# Shaping a minibinder against Lightbulbvirus DnaJ

The binder covers a two-part surface of the chaperonin DnaJ from Lightbulbvirus: a helical segment rich in aromatic residues and lysines, and neighbouring strands that mix aliphatic, polar and charged side chains. Every structure and outcome described here comes from computational prediction, not measurement.

Target sequence: MTEYEILGIRKWATVEEAKVAYKKLAKKYHPDKTGGDETATKRFLAIKKAYEKLSSEKNTLRSGEITSVNENADGSIEFQVRFTKGVSSVHIGDLVFTPRFDNLFGRITLEKTYLEKREYLLIIRFVDILGNVVSSYTYNDNSKNSWWVKLKNFFR

Starting binder, a helical protein of 92 residues: PLERFLRNEKDPPVRDFVRFLAENNPAIREDLEMLDLEGLRRFARDIRGDVYEIARAVRGASEEESDRLLLDFMARVIDALDKEVGRAMAAQ

Folding the sequences together gives this model.
């Protein structure tokens, strides 16, 4: 059984969905609730191990992630993207990128003019075929945007 | 819905901060405009405590401490916004 199956969640569930499922199942099978029943204890340990494996940052259980960010000489930025087959699209604001045929790696290049338009704050969202955001990455370069100074002044 | 939310929101610190975000950050404005009124209300509710806390915390802080506090605060704001945008995208 996969970790997703052990937690009773869909294969591309978000980290938050996995946490909710873990908490619910851990409560149900906790030795304090089951009186230490051997079968229930084995299930409790399996649930805990499954969640620990899913929650690892080095685990590829995340449906999509940015593995590197590189600025080119012309001011464009290249994002190296890793994702699993469950990801149907990658969204950056109004831009939508569809993974090419069975490709688990990709590259997204954003031009300087687009970055400036977004004030160097981008939320990159990995989306499954049902439209769920299964993971996200935030790019934020406060050294290049003007809103950070305004934020500090707003709270002064 | 964003304009209606801002017109009707009765909590000035939260209303003023959401307005500030929409006026000063195009990426955040686009995300806010994806939300319906209920999504905006949930977002506002989720960040309300953090808005009050940060306003208080930075008053007594050094410049370096204020920067750290604001970075942590904005990370939480973006996370709350991302949660609501995810809901809006799933409802399409």

Each variant is made from, and compared with, the best design so far, called the baseline. Changes carry forward only where stated.

## 1. Aspartate 31 to isoleucine

Changing aspartate 31 to isoleucine is predicted to impair binding. Asp31, on binder helix 3, forms a salt bridge with target Arg125, which isoleucine cannot do. The variant cannot be placed reliably on the target, suggesting that this charge pair helps anchor the binder.

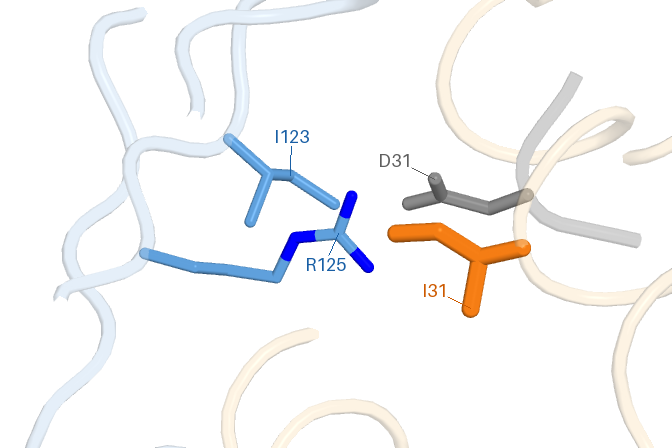
Aspartate 31 to isoleucine, with the old side chain gray, the new one orange, and target Ile123 and Arg125 blue. The close-ups each come from a single predicted structure, whose polar contacts are dashed; some don't hold up in repeat predictions, and the text doesn't count them.

## 2. Isoleucine 28 to arginine, phenylalanine 73 to isoleucine

With isoleucine 28 changed to arginine and phenylalanine 73 to isoleucine, the modelled complex is likely looser than the baseline's. Binder residue 28 trades packing against target Leu121 for a hydrogen bond to the target's Lys117 backbone, residue 73 leaves target Phe155, and the binder shifts. Either lost hydrophobic contact could be responsible.

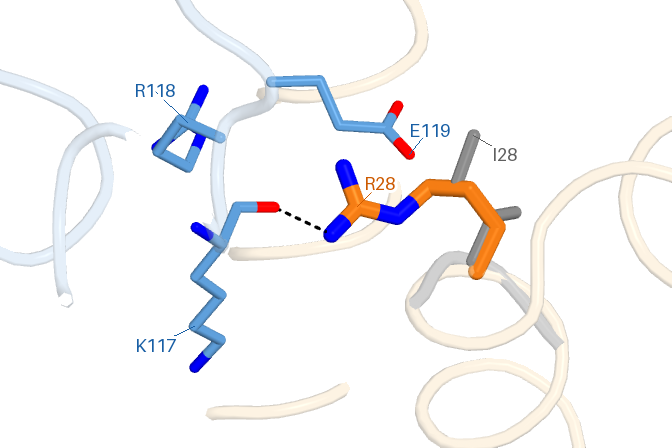
Isoleucine 28 to arginine near target Lys117, Arg118 and Glu119, with the old binder overlaid on the new pose.

## 3. Alanine 55 to serine

The alanine 55 to serine change boosts predicted affinity and joins the baseline. Ala55, on binder helix 4, rests against target Phe155, which serine only grazes. A salt bridge to target Lys152 and a contact with target Leu151 also disappear, so the contacts do not explain the gain.

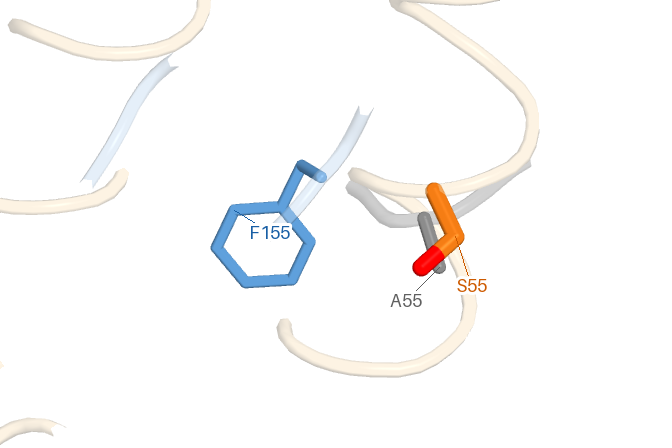
Alanine 55 to serine beside target Phe155.

## 4. Alanine 27 to tryptophan

The alanine 27 to tryptophan variant is predicted to engage the target far less strongly than the baseline. Ala27, on binder helix 3, touches target Leu121, whereas tryptophan lies against target Arg118. The rigid indole may be too bulky to fit against the strand.

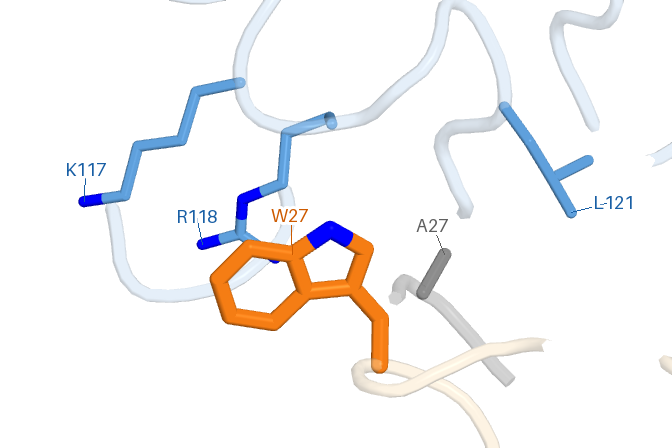
Alanine 27 to tryptophan with target Lys117, Arg118 and Leu121.

## 5. Aspartate 16 to leucine, phenylalanine 20 to valine

Changing aspartate 16 to leucine and phenylalanine 20 to valine greatly impairs predicted binding. Both positions, on binder helix 2, still touch target Phe154, but residue 20 loses target Lys150 and Leu151. Valine may be too short, although its effect cannot be separated from that of losing the aspartate.

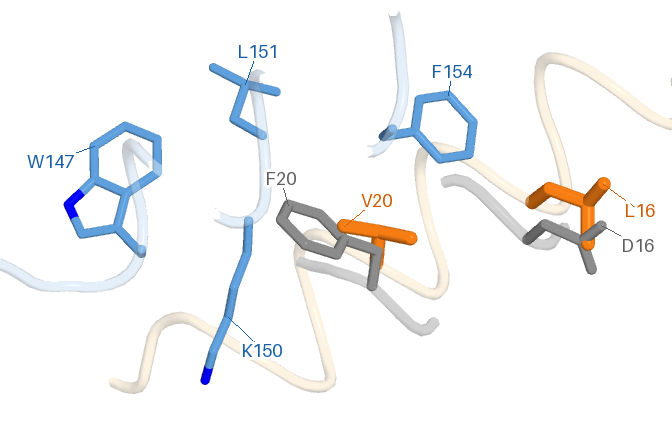
Aspartate 16 to leucine and phenylalanine 20 to valine with target Trp147, Lys150, Leu151 and Phe154.

## 6. Alanine 27 to glutamine

With alanine 27 changed to glutamine, the modelled complex is likely tighter, and the variant becomes the baseline. Glutamine keeps the contact with target Leu121, extends to Leu122 and Ile123, and hydrogen bonds to the latter's backbone. A flexible chain with an amide tip appears to suit this strand where tryptophan does not.

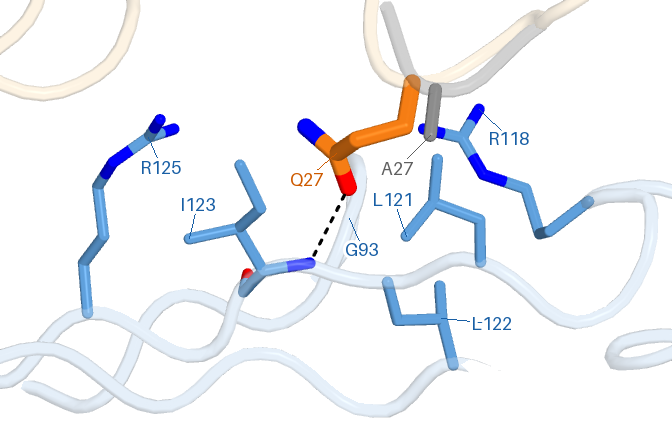
Alanine 27 to glutamine along target Leu121, Leu122 and Ile123.

## 7. Phenylalanine 20 to methionine

The phenylalanine 20 to methionine change leaves predicted affinity about the same. Methionine gives up target Lys150 but holds Leu151 and Phe154, suggesting that an aromatic ring is dispensable here.

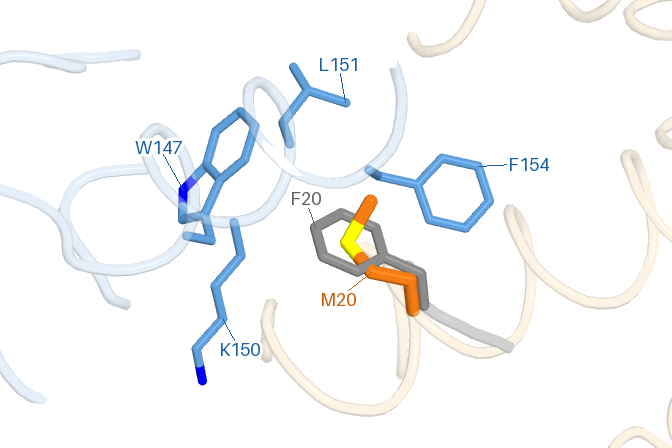
Phenylalanine 20 to methionine with target Trp147, Lys150, Leu151 and Phe154.

## 8. Aspartate 31 to alanine, alanine 90 to arginine

The variant combining aspartate 31 to alanine with alanine 90 to arginine is expected to bind far less strongly. In the baseline, binder Asp31 pairs with target Arg125, while binder Ala90 only brushes target Gly131 and Asn132. No reliable binding arrangement emerges for the variant. The missing salt bridge is a plausible cause, as in variant 1, but the new arginine may contribute.

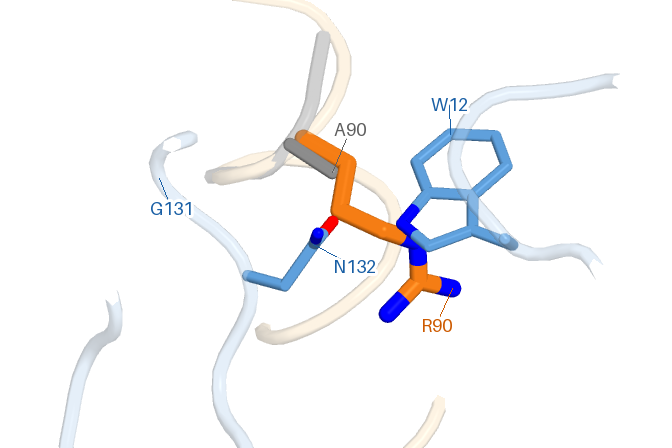
Alanine 90 to arginine near target Trp12, Gly131 and Asn132, with the variant overlaid on the earlier pose.

## 9. Leucine 71 to isoleucine

Changing leucine 71 to isoleucine hardly moves predicted binding. On binder helix 5, either isomer lies against target Trp148, so the branching seems unimportant.

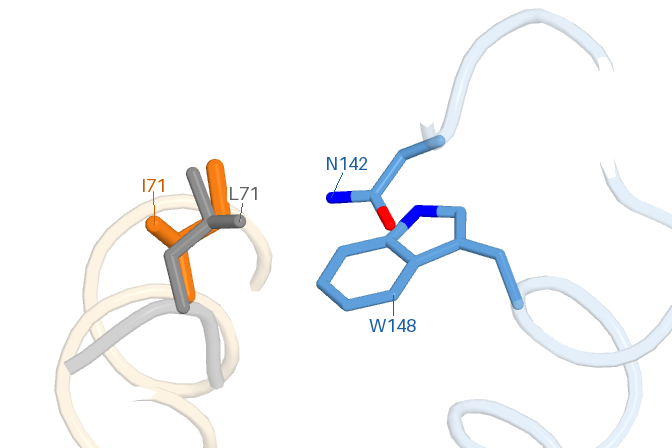
Leucine 71 to isoleucine with target Asn142 and Trp148.

## 10. Phenylalanine 20 to tyrosine, glycine 86 to isoleucine

With phenylalanine 20 changed to tyrosine and glycine 86 to isoleucine, the modelled complex is likely about as tight as the baseline's. Tyrosine retains the ring's packing and hydrogen bonds to the backbone of target Trp147 and Leu151. Isoleucine settles against target Val133, which glycine scarcely reaches. Losing a hydrogen bond to target Lys150 and a contact with target His91 elsewhere may offset these additions.

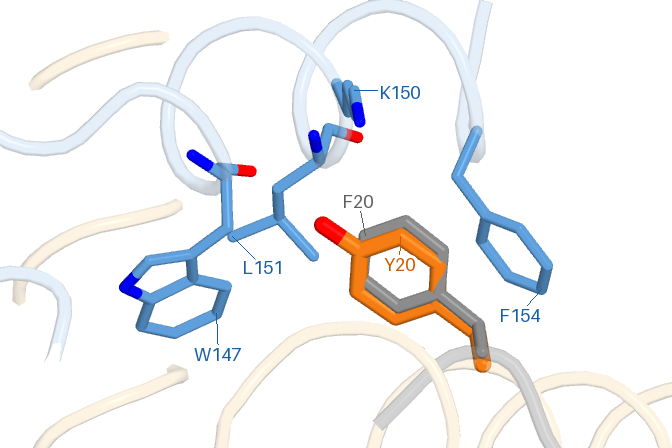
Phenylalanine 20 to tyrosine with target Trp147, Lys150, Leu151 and Phe154.

## 11. Phenylalanine 20 to leucine

The phenylalanine 20 to leucine change spares predicted affinity. Like methionine, leucine loses target Lys150 yet reaches both Leu151 and Phe154, which appears to be enough.

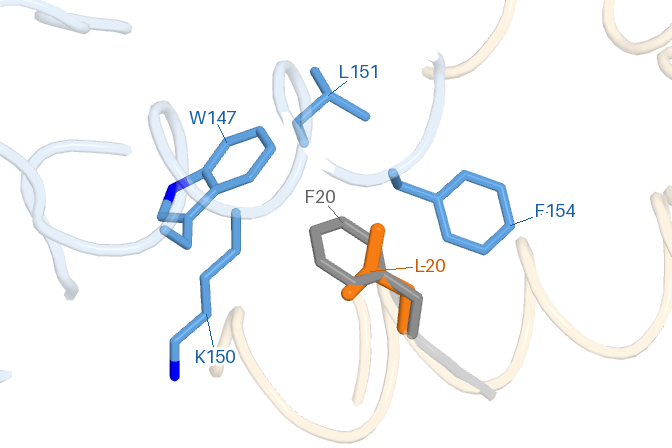
Phenylalanine 20 to leucine with target Trp147, Lys150, Leu151 and Phe154.

## 12. Proline 26 to isoleucine

The proline 26 to isoleucine variant is predicted to engage the target about as strongly as the baseline. Pro26, on binder helix 3, touches target Arg118 and Glu119. Isoleucine keeps the first contact and replaces the second with a hydrogen bond from its own backbone, apparently an even trade.

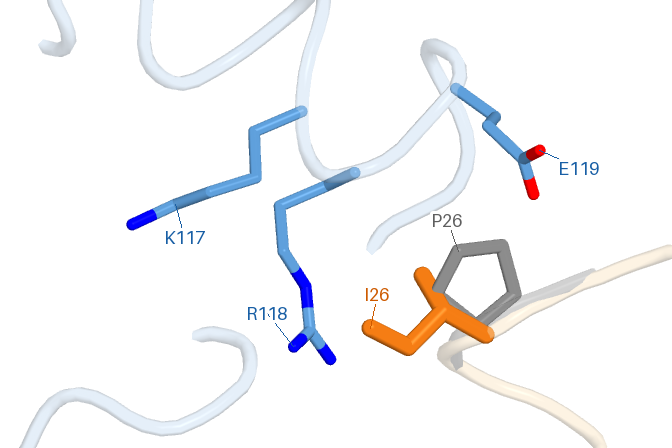
Proline 26 to isoleucine with target Lys117, Arg118 and Glu119.

## 13. Tyrosine 52 to isoleucine

Changing tyrosine 52 to isoleucine makes little difference to predicted binding. This is consistent with its site on binder helix 4, where neither side chain makes lasting contact with the target.

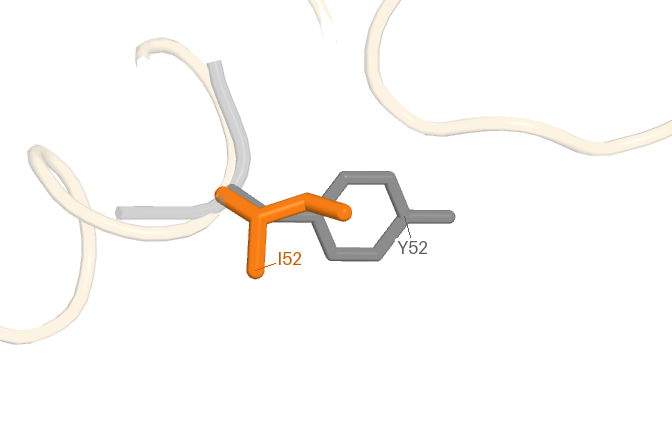
Tyrosine 52 to isoleucine, with no target residue near enough to draw.

## 14. Leucine 71 to aspartate, glycine 86 to arginine

With leucine 71 changed to aspartate and glycine 86 to arginine, the modelled complex is likely tighter, and both changes enter the baseline. On binder helix 5, residue 71 exchanges packing against target Trp148 for a hydrogen bond to target Asn142. Binder Arg86 reaches well beyond glycine, lying along target Val133 and Ser135 and hydrogen bonding to Ser136. Both new side chains find polar partners, which may explain the gain, but neither can be credited alone.

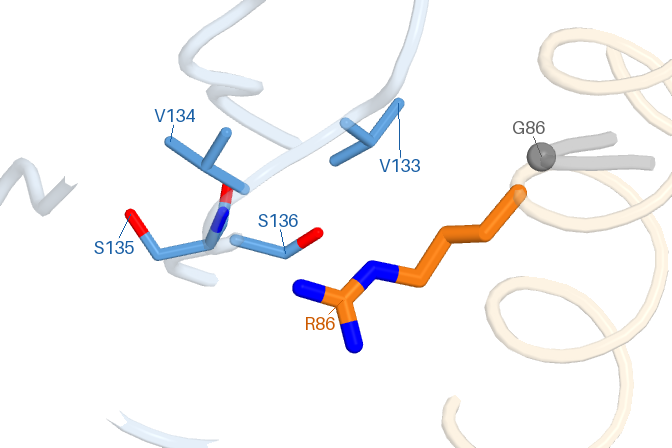
Glycine 86 to arginine along target Val133, Val134, Ser135 and Ser136.

## 15. Asparagine 25 to valine

The asparagine 25 to valine change leaves computed affinity essentially unaltered. This binder loop residue switches from target Leu121 to Trp147. The new hydrophobic contact may balance the packing that other binder residues lose with those same two partners.

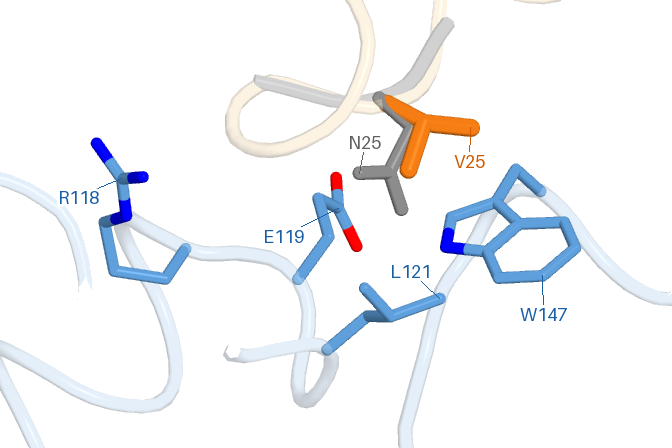
Asparagine 25 to valine with target Arg118, Glu119, Leu121 and Trp147.

## 16. Glutamine 27 to alanine, arginine 86 to alanine

The variant combining glutamine 27 to alanine with arginine 86 to alanine is predicted to bind less strongly. The alanines still touch target Leu121 and Val133, respectively, but lose the wider packing and the hydrogen bonds to target Ile123 and Ser136. This agrees with glutamine's benefit in variant 6, while leaving arginine's share unresolved.

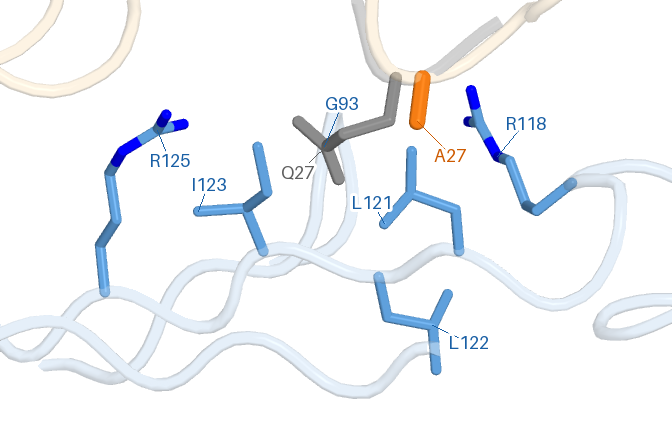
Glutamine 27 to alanine along target Leu121, Leu122 and Ile123.

## 17. Valine 85 to asparagine

Changing valine 85 to asparagine severely impairs predicted binding. Val85, on binder helix 5, rests against target Arg125, whereas asparagine finds no stable partner on the target and the binder shifts. Nonpolar packing may help hold that arginine in place for its salt bridges with binder Asp31 and Asp82.

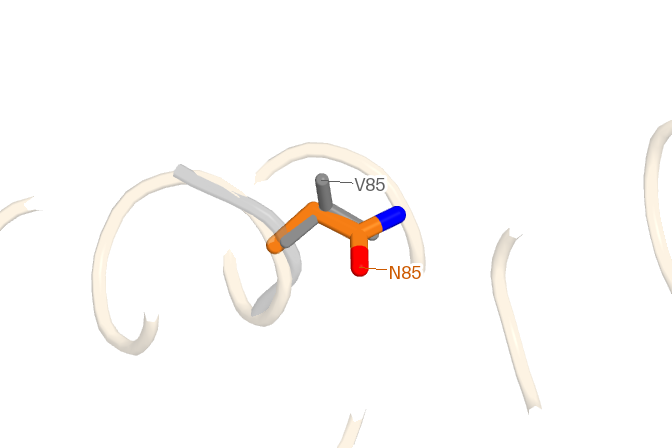
Valine 85 to asparagine, with the old binder overlaid on the new pose and no target residue near enough to draw.

## 18. Valine 85 to isoleucine

With valine 85 changed to isoleucine, the modelled complex is likely no tighter or looser than the baseline's. Isoleucine preserves the packing against target Arg125, supporting the inference that nonpolar character matters here.

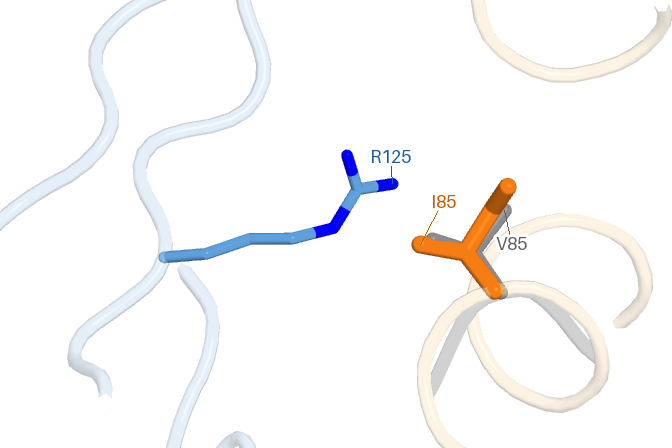
Valine 85 to isoleucine beside target Arg125.

## The resulting design

Variant 14 is the best overall, with a confidently modelled interface and far better predicted binding than the start. It carries alanine 27 to glutamine, alanine 55 to serine, leucine 71 to aspartate and glycine 86 to arginine.

Final sequence: PLERFLRNEKDPPVRDFVRFLAENNPQIREDLEMLDLEGLRRFARDIRGDVYEISRAVRGASEEESDRLLDDFMARVIDALDKEVRRAMAAQ

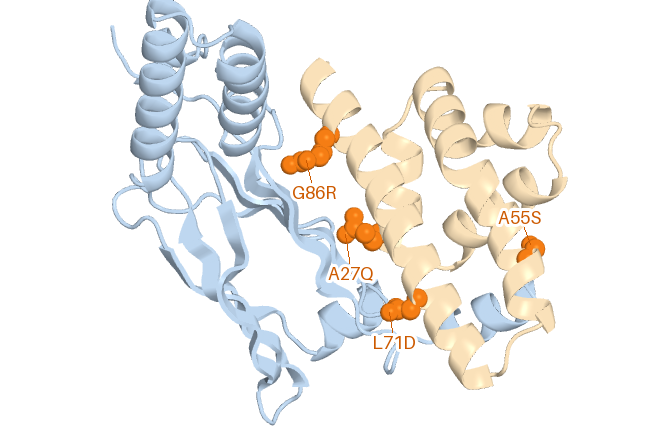
The final complex, with the target pale blue, the binder pale orange and the changed side chains as orange spheres.

## What this target wants from a binder

On the target's strands, the predictions favor surrounding Arg125 with acidic and nonpolar groups: aspartate at binder position 31, alongside the unvaried Asp82, and valine or isoleucine at 85. They also favor glutamine at binder position 27, where it reaches the strand backbone, and binder Asp71 and Arg86 as a pair.

On the target's helical segment, they favor a side chain at binder position 20 that spans target Leu151 and Phe154, whether phenylalanine, methionine or leucine. Binder Phe17, Ile54, Val58, Leu70 and Phe73 supply hydrophobic cover for target Phe155, though their individual contributions are untested. Binder Ser55 is favored for reasons that remain unclear.

The predictions argue against removing the binder's charge at 31, or placing tryptophan at 27 or asparagine at 85. They also disfavor two binder combinations that give up hydrophobic packing: Leu16 with Val20, and Arg28 with Ile73.